Researcher: How does a nanobody grip a surface where charged side chains lie among prolines, glycines and aromatic rings? It has to pair the charges and cover the greasy patches without leaving polar groups stranded. This site belongs to a PRC-barrel domain-containing protein from Algoriphagus.

Target: MNTDYHFPISSSTTCHCTIKTARDEKVGKIKDLMIDTETGEVVYAVLAIDEGFLNMGTKLLALPWQAFHFHTQQHDVIIVNVDKEKLEKAPGFDEDNWPSGPQHEFIDDIHTYYGFERRLIKA

Starting nanobody: QVQLQESGGGLVQAGGSLRLSCAASGSISSIRTGGWYRQAPGKQREFVAISSNYYILYAGSVKGRFTISRDNAKNTVYLQMNSLEPEDTAVYYCNVRDRYGDYWGQGTQVTVSA

Structure prediction before any mutation:
């Protein structure tokens, strides 16, 4: 019934894909993929929002990789499964203010926003 | 115990400015992250801004109008709010995180009149 389409894809090809919402709205492109150096997994993608899509000052959003799904028939399209309203309110940053350091708290903040499990370590 | 006290809220006309302060006291260690959230009546709390030594994030609706900053010597987080709109009317809550915990203030009212 549901078949997951699994295949290797280059990061260059991934970053050239058009990103659309599930409602076929063009969002922008993936600017970069952030890879965990121990596991090799993509932790999050940096989505560059097309000018005019959100009509907001923020142009870069970090989204968990789990929010993206490759289109099975259109090889140049990736679906971001996040509503436009959710993206409008999302935590974002400028190109010259890219997250730095070990980033574990940043990753927790973005996972919490998009509704994925956050690592809850309290003293 | 850690206590957070917000201040600087109030009534302002559209287009105006306010500066919110959030002072942490008690058994607080070095602040790692400061943040602001807001809640309008009948709505869910929403993210406004977060600042740490490693990143600064803003909600799209406030980007370019609001600036978050911190003074770690005073254990204080600030939110400079410019070009205020009636839609910014809400209770603003400070969030502070240190090595040991995640702390919330009681909130300060911001009301923007047309």
């Amino acid at each position: 019934m549901n078949t997951d389409y699994h295949f290797p894809i280059s990061s260059s090809t991934t970053c050239h894909c058009t990103i659309k919402t599930a409602r076929d709205e063009k969002v922008g492109k993936i600017k970069d993929l952030m890879i965990d150096t121990e596991t090799g997994e993509v932790v999050y993608a940096v989505l560059a929002i097309d000018e005019g899509f959100l009509n907001m000052g923020t142009k870069l959003l970090a989204l968990p990789w789990q929010a993206f799904h490759f289109h099975t028939q259109q090889h140049d399209v990736i679906i971001v499964n996040v509503d436009k309203e959710k993206l409008e309110k999302a935590p974002g940053f400028d190109e010259d203010n890219w997250p730095s350091g070990p980033q574990h708290e940043f990753i927790d903040d973005i996972h919490t926003y998009y509704g994925f499990e956050r690592r809850l370590i309290k003293a | 115990q850690v206590q957070l006290q917000e201040s600087g809220g109030g009534l302002v006309q559209a287009g105006g400015s306010l500066r919110l302060s959030c002072a942490a006291s008690g058994s607080i260690s070095s602040i790692r992250t400061g943040g602001w959230y807001r809640q309008a009546p009948g709505k869910q709390r929403e993210f406004v801004a977060i600042s740490s030594n490693y990143y600064i994030l803003y909600a799209g609706s406030v980007k370019g109008r609001f600036t978050i900053s911190r003074d770690n010597a005073k254990n204080t987080v600030y939110l400079q709010m410019n070009s205020l709109e009636p839609e910014d009317t809400a209770v603003y809550y400070c969030n502070v995180r240190d090595r040991y915990g995640d702390y919330w203030g009681q909130g300060t009212q911001v009301t923007v009149s047309a």

Modeller: Every structure and binding outcome here comes from computer prediction rather than experiment. Numbering runs sequentially along each chain, with no antibody scheme.

Researcher: Take the binder replacement Y55W. This CDR2 tyrosine rests against target P99, E105 and F106 and hydrogen-bonds to target D109.

Modeller: Predicted binding is sharply reduced, with no reliable pose. Tryptophan is bulkier and lacks the hydroxyl, so it may fit poorly and miss D109.

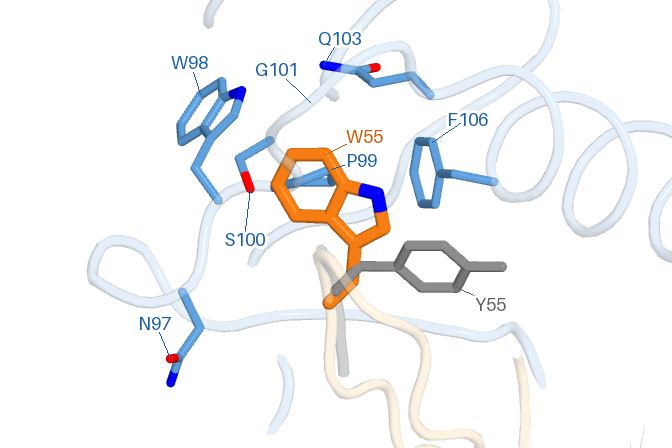
Y55W on the earlier pose near target P99 and F106, with the old side chain gray, the new one orange and target residues blue. The close-ups each come from a single predicted structure, whose polar contacts are dashed; some don't hold up in repeat predictions, and the text doesn't count them.

Researcher: What about R32K+Y54D? In CDR1, R32 forms a salt bridge with target E105. In CDR2, Y54 lies along target S100, G101 and P102, with backbone hydrogen bonds to S100.

Modeller: The calculation strongly disfavors the pair and cannot place it confidently. Lysine keeps the charge, while aspartate gives up the ring's broad surface, but their effects cannot be separated.

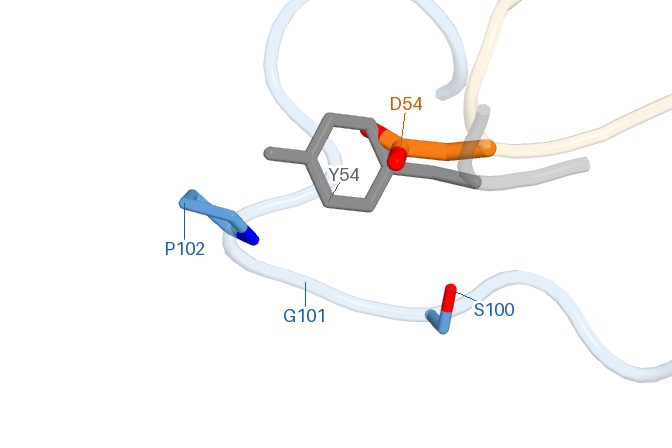
Y54D beside target S100, G101 and P102.

Researcher: How does L57V fare? This CDR2 leucine nestles against target P91, F93 and F106.

Modeller: The modelled interface deteriorates badly and the pose becomes uncertain. Valine is also hydrophobic, but probably too short to fill that patch.

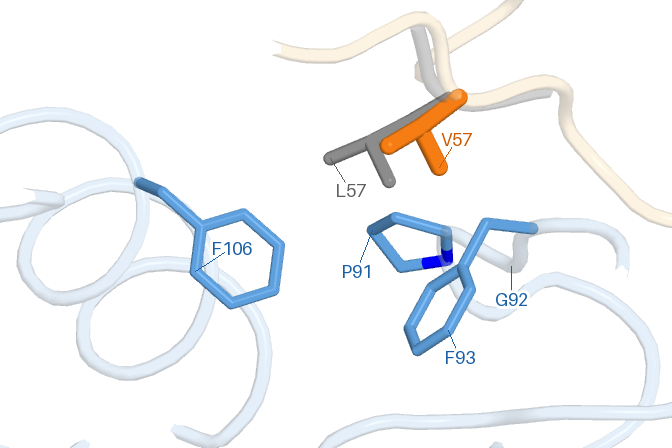
L57V on the earlier pose near target P91, F93 and F106.

Researcher: In CDR3, R97 makes a salt bridge with target D109. What does R97Y do?

Modeller: It is predicted to impair binding severely, leaving no dependable pose. A neutral ring presumably cannot replace a positive charge beside this acidic helix.

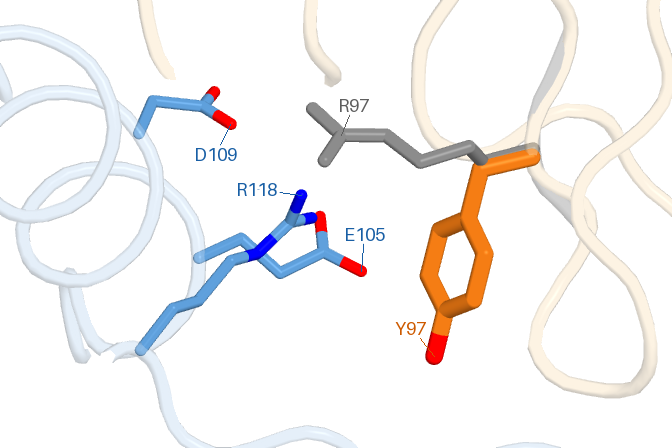
R97Y on the earlier pose near target E105, D109 and R118.

Researcher: And Y54T alone, where the tyrosine covers target S100 to P102?

Modeller: That mutant is far inferior by the score, with no convincing placement. Threonine can still make backbone hydrogen bonds, so the likely loss is the ring's packing on the loop.

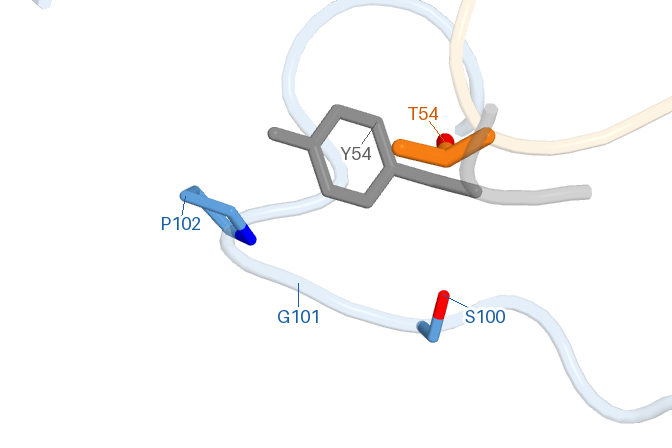
Y54T beside target S100, G101 and P102.

Researcher: Consider Y55T+D102H. Y55 contacts target P99, E105, F106 and D109, while binder D102 in CDR3 has no lasting partner.

Modeller: Predicted binding drops steeply, and no firm pose emerges. Threonine's hydroxyl may fall short of D109, though D102H could also contribute.

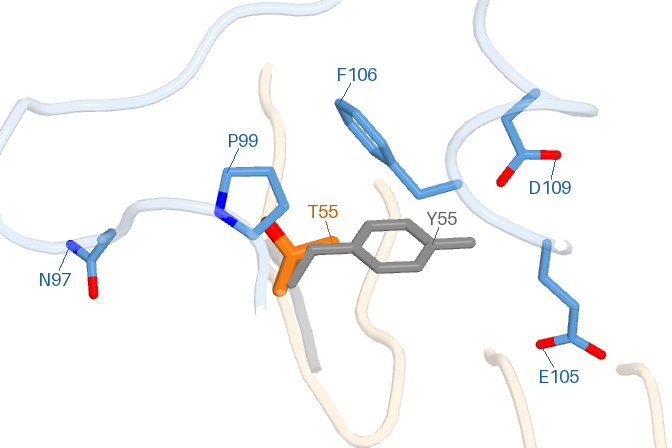
Y55T on the earlier pose near target P99, F106 and D109.

Researcher: Binder R99, also in CDR3, makes no consistent contact with the target. What happens with R99D?

Modeller: Predicted binding is improved, and this becomes the working design. The aspartate has no consistent partner either, so contacts do not explain the gain.

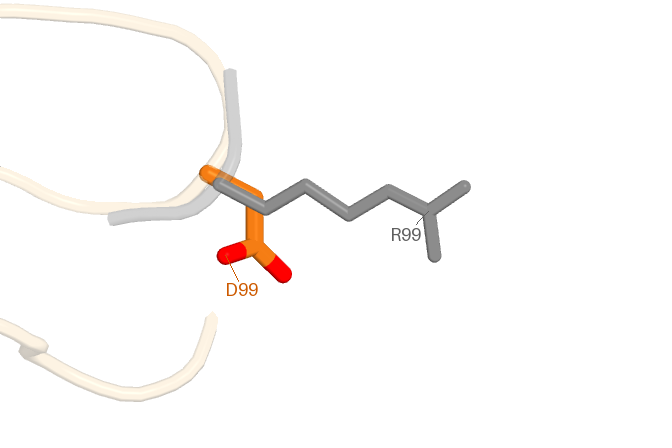
R99D, with no target residue close enough to be drawn.

Researcher: What comes of adding Y55D+I56T? Y55 sits on target P99, E105 and F106 and bonds to D109. Its neighbour I56 only grazes target G92 and F93.

Modeller: The pair is heavily disfavored by the calculation, and its placement is unresolved. Aspartate may be repelled by E105 and D109, but the share due to I56T is unknown.

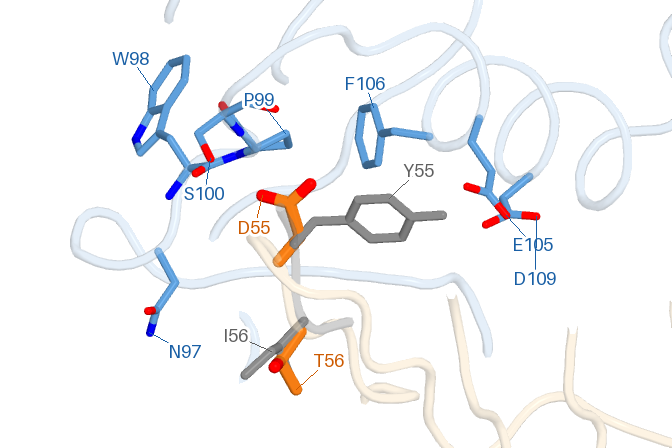
Y55D+I56T on the earlier pose near target N97, P99, E105 and D109.

Researcher: Y55F keeps the ring that lies on target P99 and F106 but removes the hydroxyl facing D109. How does it compare?

Modeller: It is far inferior to the working design by the score, with no trustworthy pose. Since only the hydroxyl is missing, the hydrogen bond to D109 appears important.

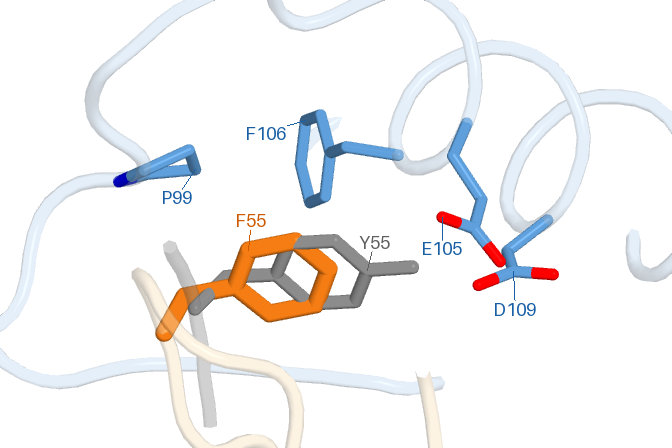
Y55F on the earlier pose near target P99, E105, F106 and D109.

Researcher: And Y55H+Y58F? Y55 has the same packing and bond to D109, while Y58 in CDR2 pairs backbone to backbone with target G92.

Modeller: The modelled interface deteriorates greatly, and the docking is unclear. Histidine can donate a hydrogen bond but may lack tyrosine's reach. Y58F is not assessed separately.

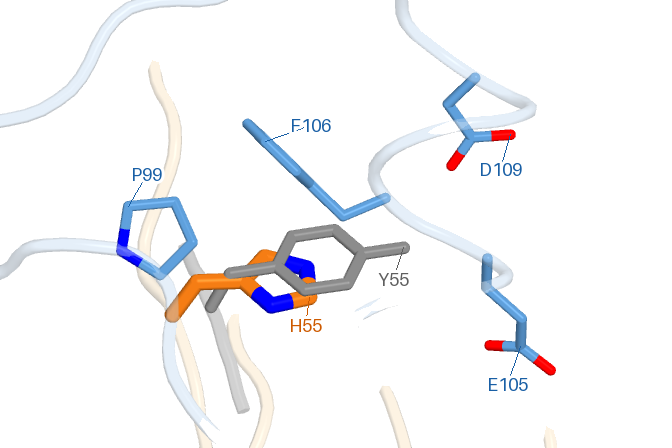
Y55H near target P99, E105, F106 and D109.

Researcher: Take I50A+L57M, both in CDR2. I50 brushes target D109, and L57 fills the space by target P91, F93 and F106.

Modeller: Together they are predicted to impair binding markedly, with no settled pose. Alanine might leave a gap, or flexible methionine might fit less snugly than leucine.

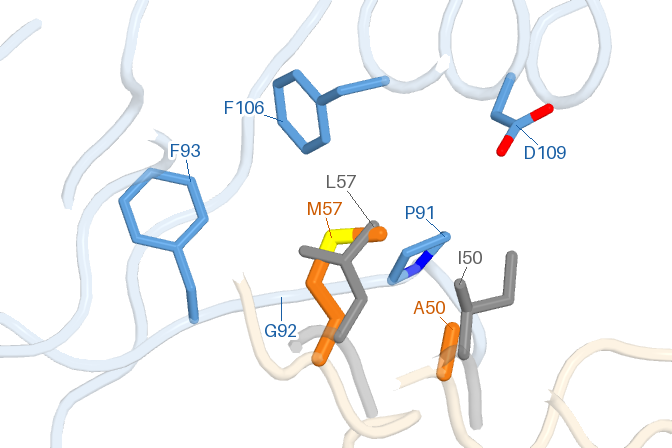
I50A+L57M near target P91, F93, F106 and D109.

Researcher: What does L57W do at that same patch of target P91, F93 and F106?

Modeller: Predicted binding is greatly reduced and the pose is unreliable. Tryptophan probably crowds the patch. Taken with valine, this suggests that shape matters as well as hydrophobicity.

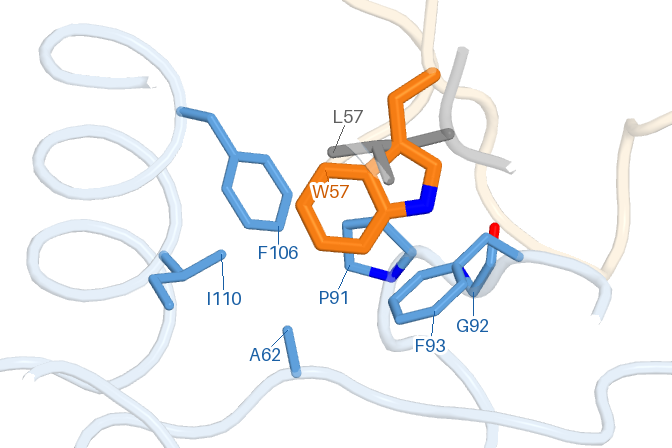
L57W near target P91, F93, F106 and I110.

Researcher: How about Y58R, where the tyrosine's backbone bonds to target G92?

Modeller: The calculation favors it, so it joins R99D in the working design. Arginine keeps the backbone bond and adds a salt bridge to target D94, a plausible source of the gain. New hydrogen bonds also link binder G60, S61 and K63 to the backbones of target A90, E88 and G57, respectively.

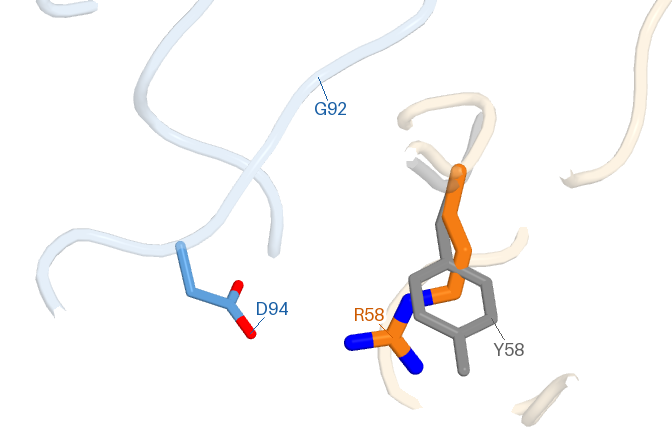
Y58R beside target G92 and D94.

Researcher: In this working design, I50 rests against target D109. What follows from I50F?

Modeller: It is far inferior by the score and cannot be positioned with confidence. The larger ring may crowd D109, the partner of binder Y55 and R97.

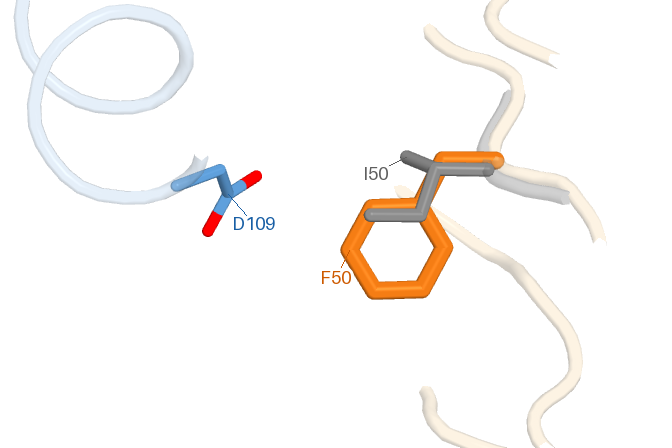
I50F beside target D109.

Researcher: Consider R32F+Y55D. R32 pairs with target E105, and Y55 contacts target P99, E105, F106 and D109.

Modeller: The calculation disfavors this mutant by a wide margin and finds no credible pose. Removing a positive charge and adding a negative one probably suits the acidic helix poorly, although neither replacement is isolated.

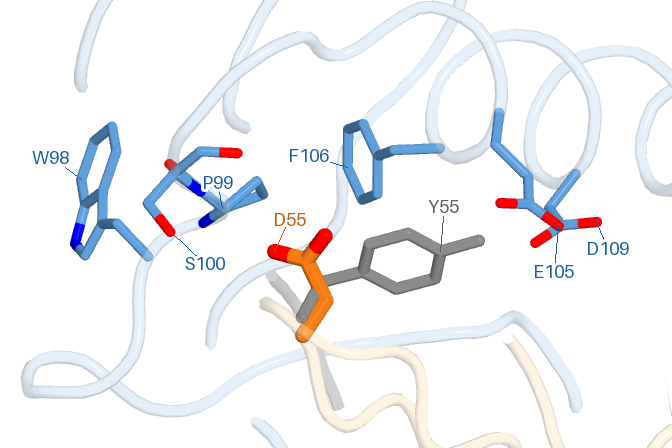
Y55D on the earlier pose near target P99, E105, F106 and D109.

Researcher: What about I56L+A59S in CDR2? I56 lightly touches target G92, F93 and N97, and A59 leans on target K89.

Modeller: The modelled interface improves, and both enter the working design. Leucine keeps the same light contacts, while serine hydrogen-bonds to the K89 backbone. Binder K63 loses its bond to target G57, and binder R97 its packing on target E105. The serine bond may explain the gain, but the two replacements share the result.

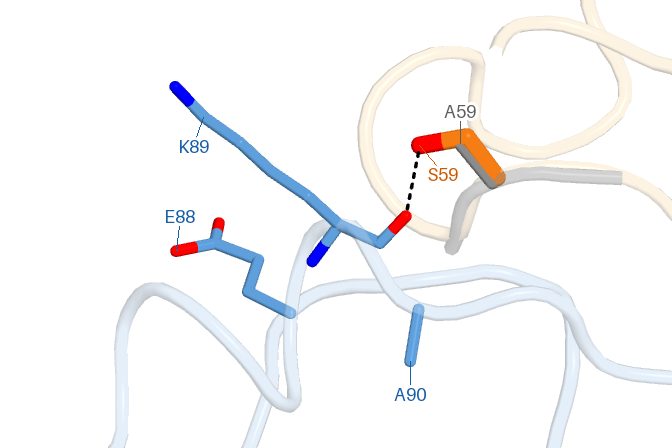
A59S beside target E88, K89 and A90.

Researcher: And R32E+L56R? R32 has its salt bridge to target E105, and L56 skims target G92, F93 and N97.

Modeller: Predicted binding is reduced, so the working design stays. Glutamate finds no stable partner, while arginine at 56 skims the same residues. The lost salt bridge is a likely cause, though L56R may play a part.

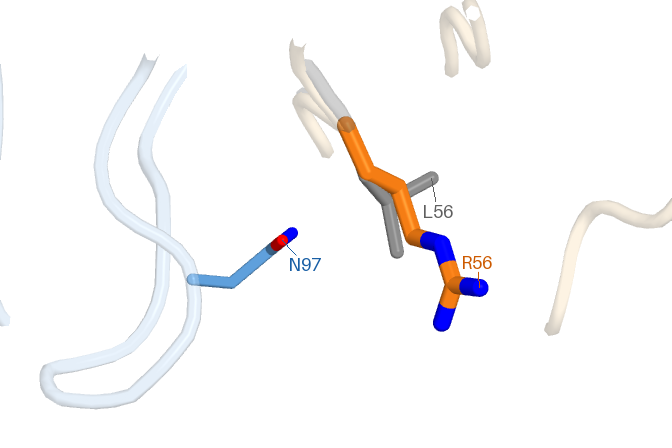
L56R beside target N97.

Researcher: Which design is best overall?

Modeller: The one carrying I56L+Y58R+A59S+R99D. It is far superior to the start by the score, and its interface is predicted with confidence.

Final nanobody: QVQLQESGGGLVQAGGSLRLSCAASGSISSIRTGGWYRQAPGKQREFVAISSNYYLLRSGSVKGRFTISRDNAKNTVYLQMNSLEPEDTAVYYCNVRDDYGDYWGQGTQVTVSA

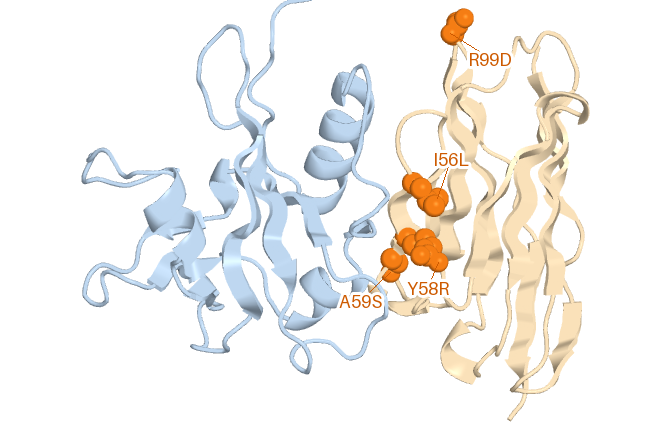
The whole final complex, with the target pale blue, the binder pale orange and the side chains that differ from the start as orange spheres.

Researcher: What does this target want from a binder?

Modeller: The predictions favor a closely fitted CDR2: an aromatic ring at 54 along target S100 to P102, tyrosine at 55 with its hydroxyl toward D109, leucine at 57 against P91, F93 and F106, and isoleucine rather than a larger ring at 50.

Around that core they favor complementary charges, with binder R32 and R97 facing target E105 and D109, and binder R58 facing target D94. Binder E46 and S59 hold target K89 in the model, and backbone bonds to target E88, G92 and S100 help align the chains. Aspartate at binder 99 is preferred to arginine for reasons the contacts do not show.

The predictions argue against shrinking 54, resizing 57, removing the hydroxyl at 55, or taking positive charge away from the acidic helix. The gains come from the margins, with the core left intact.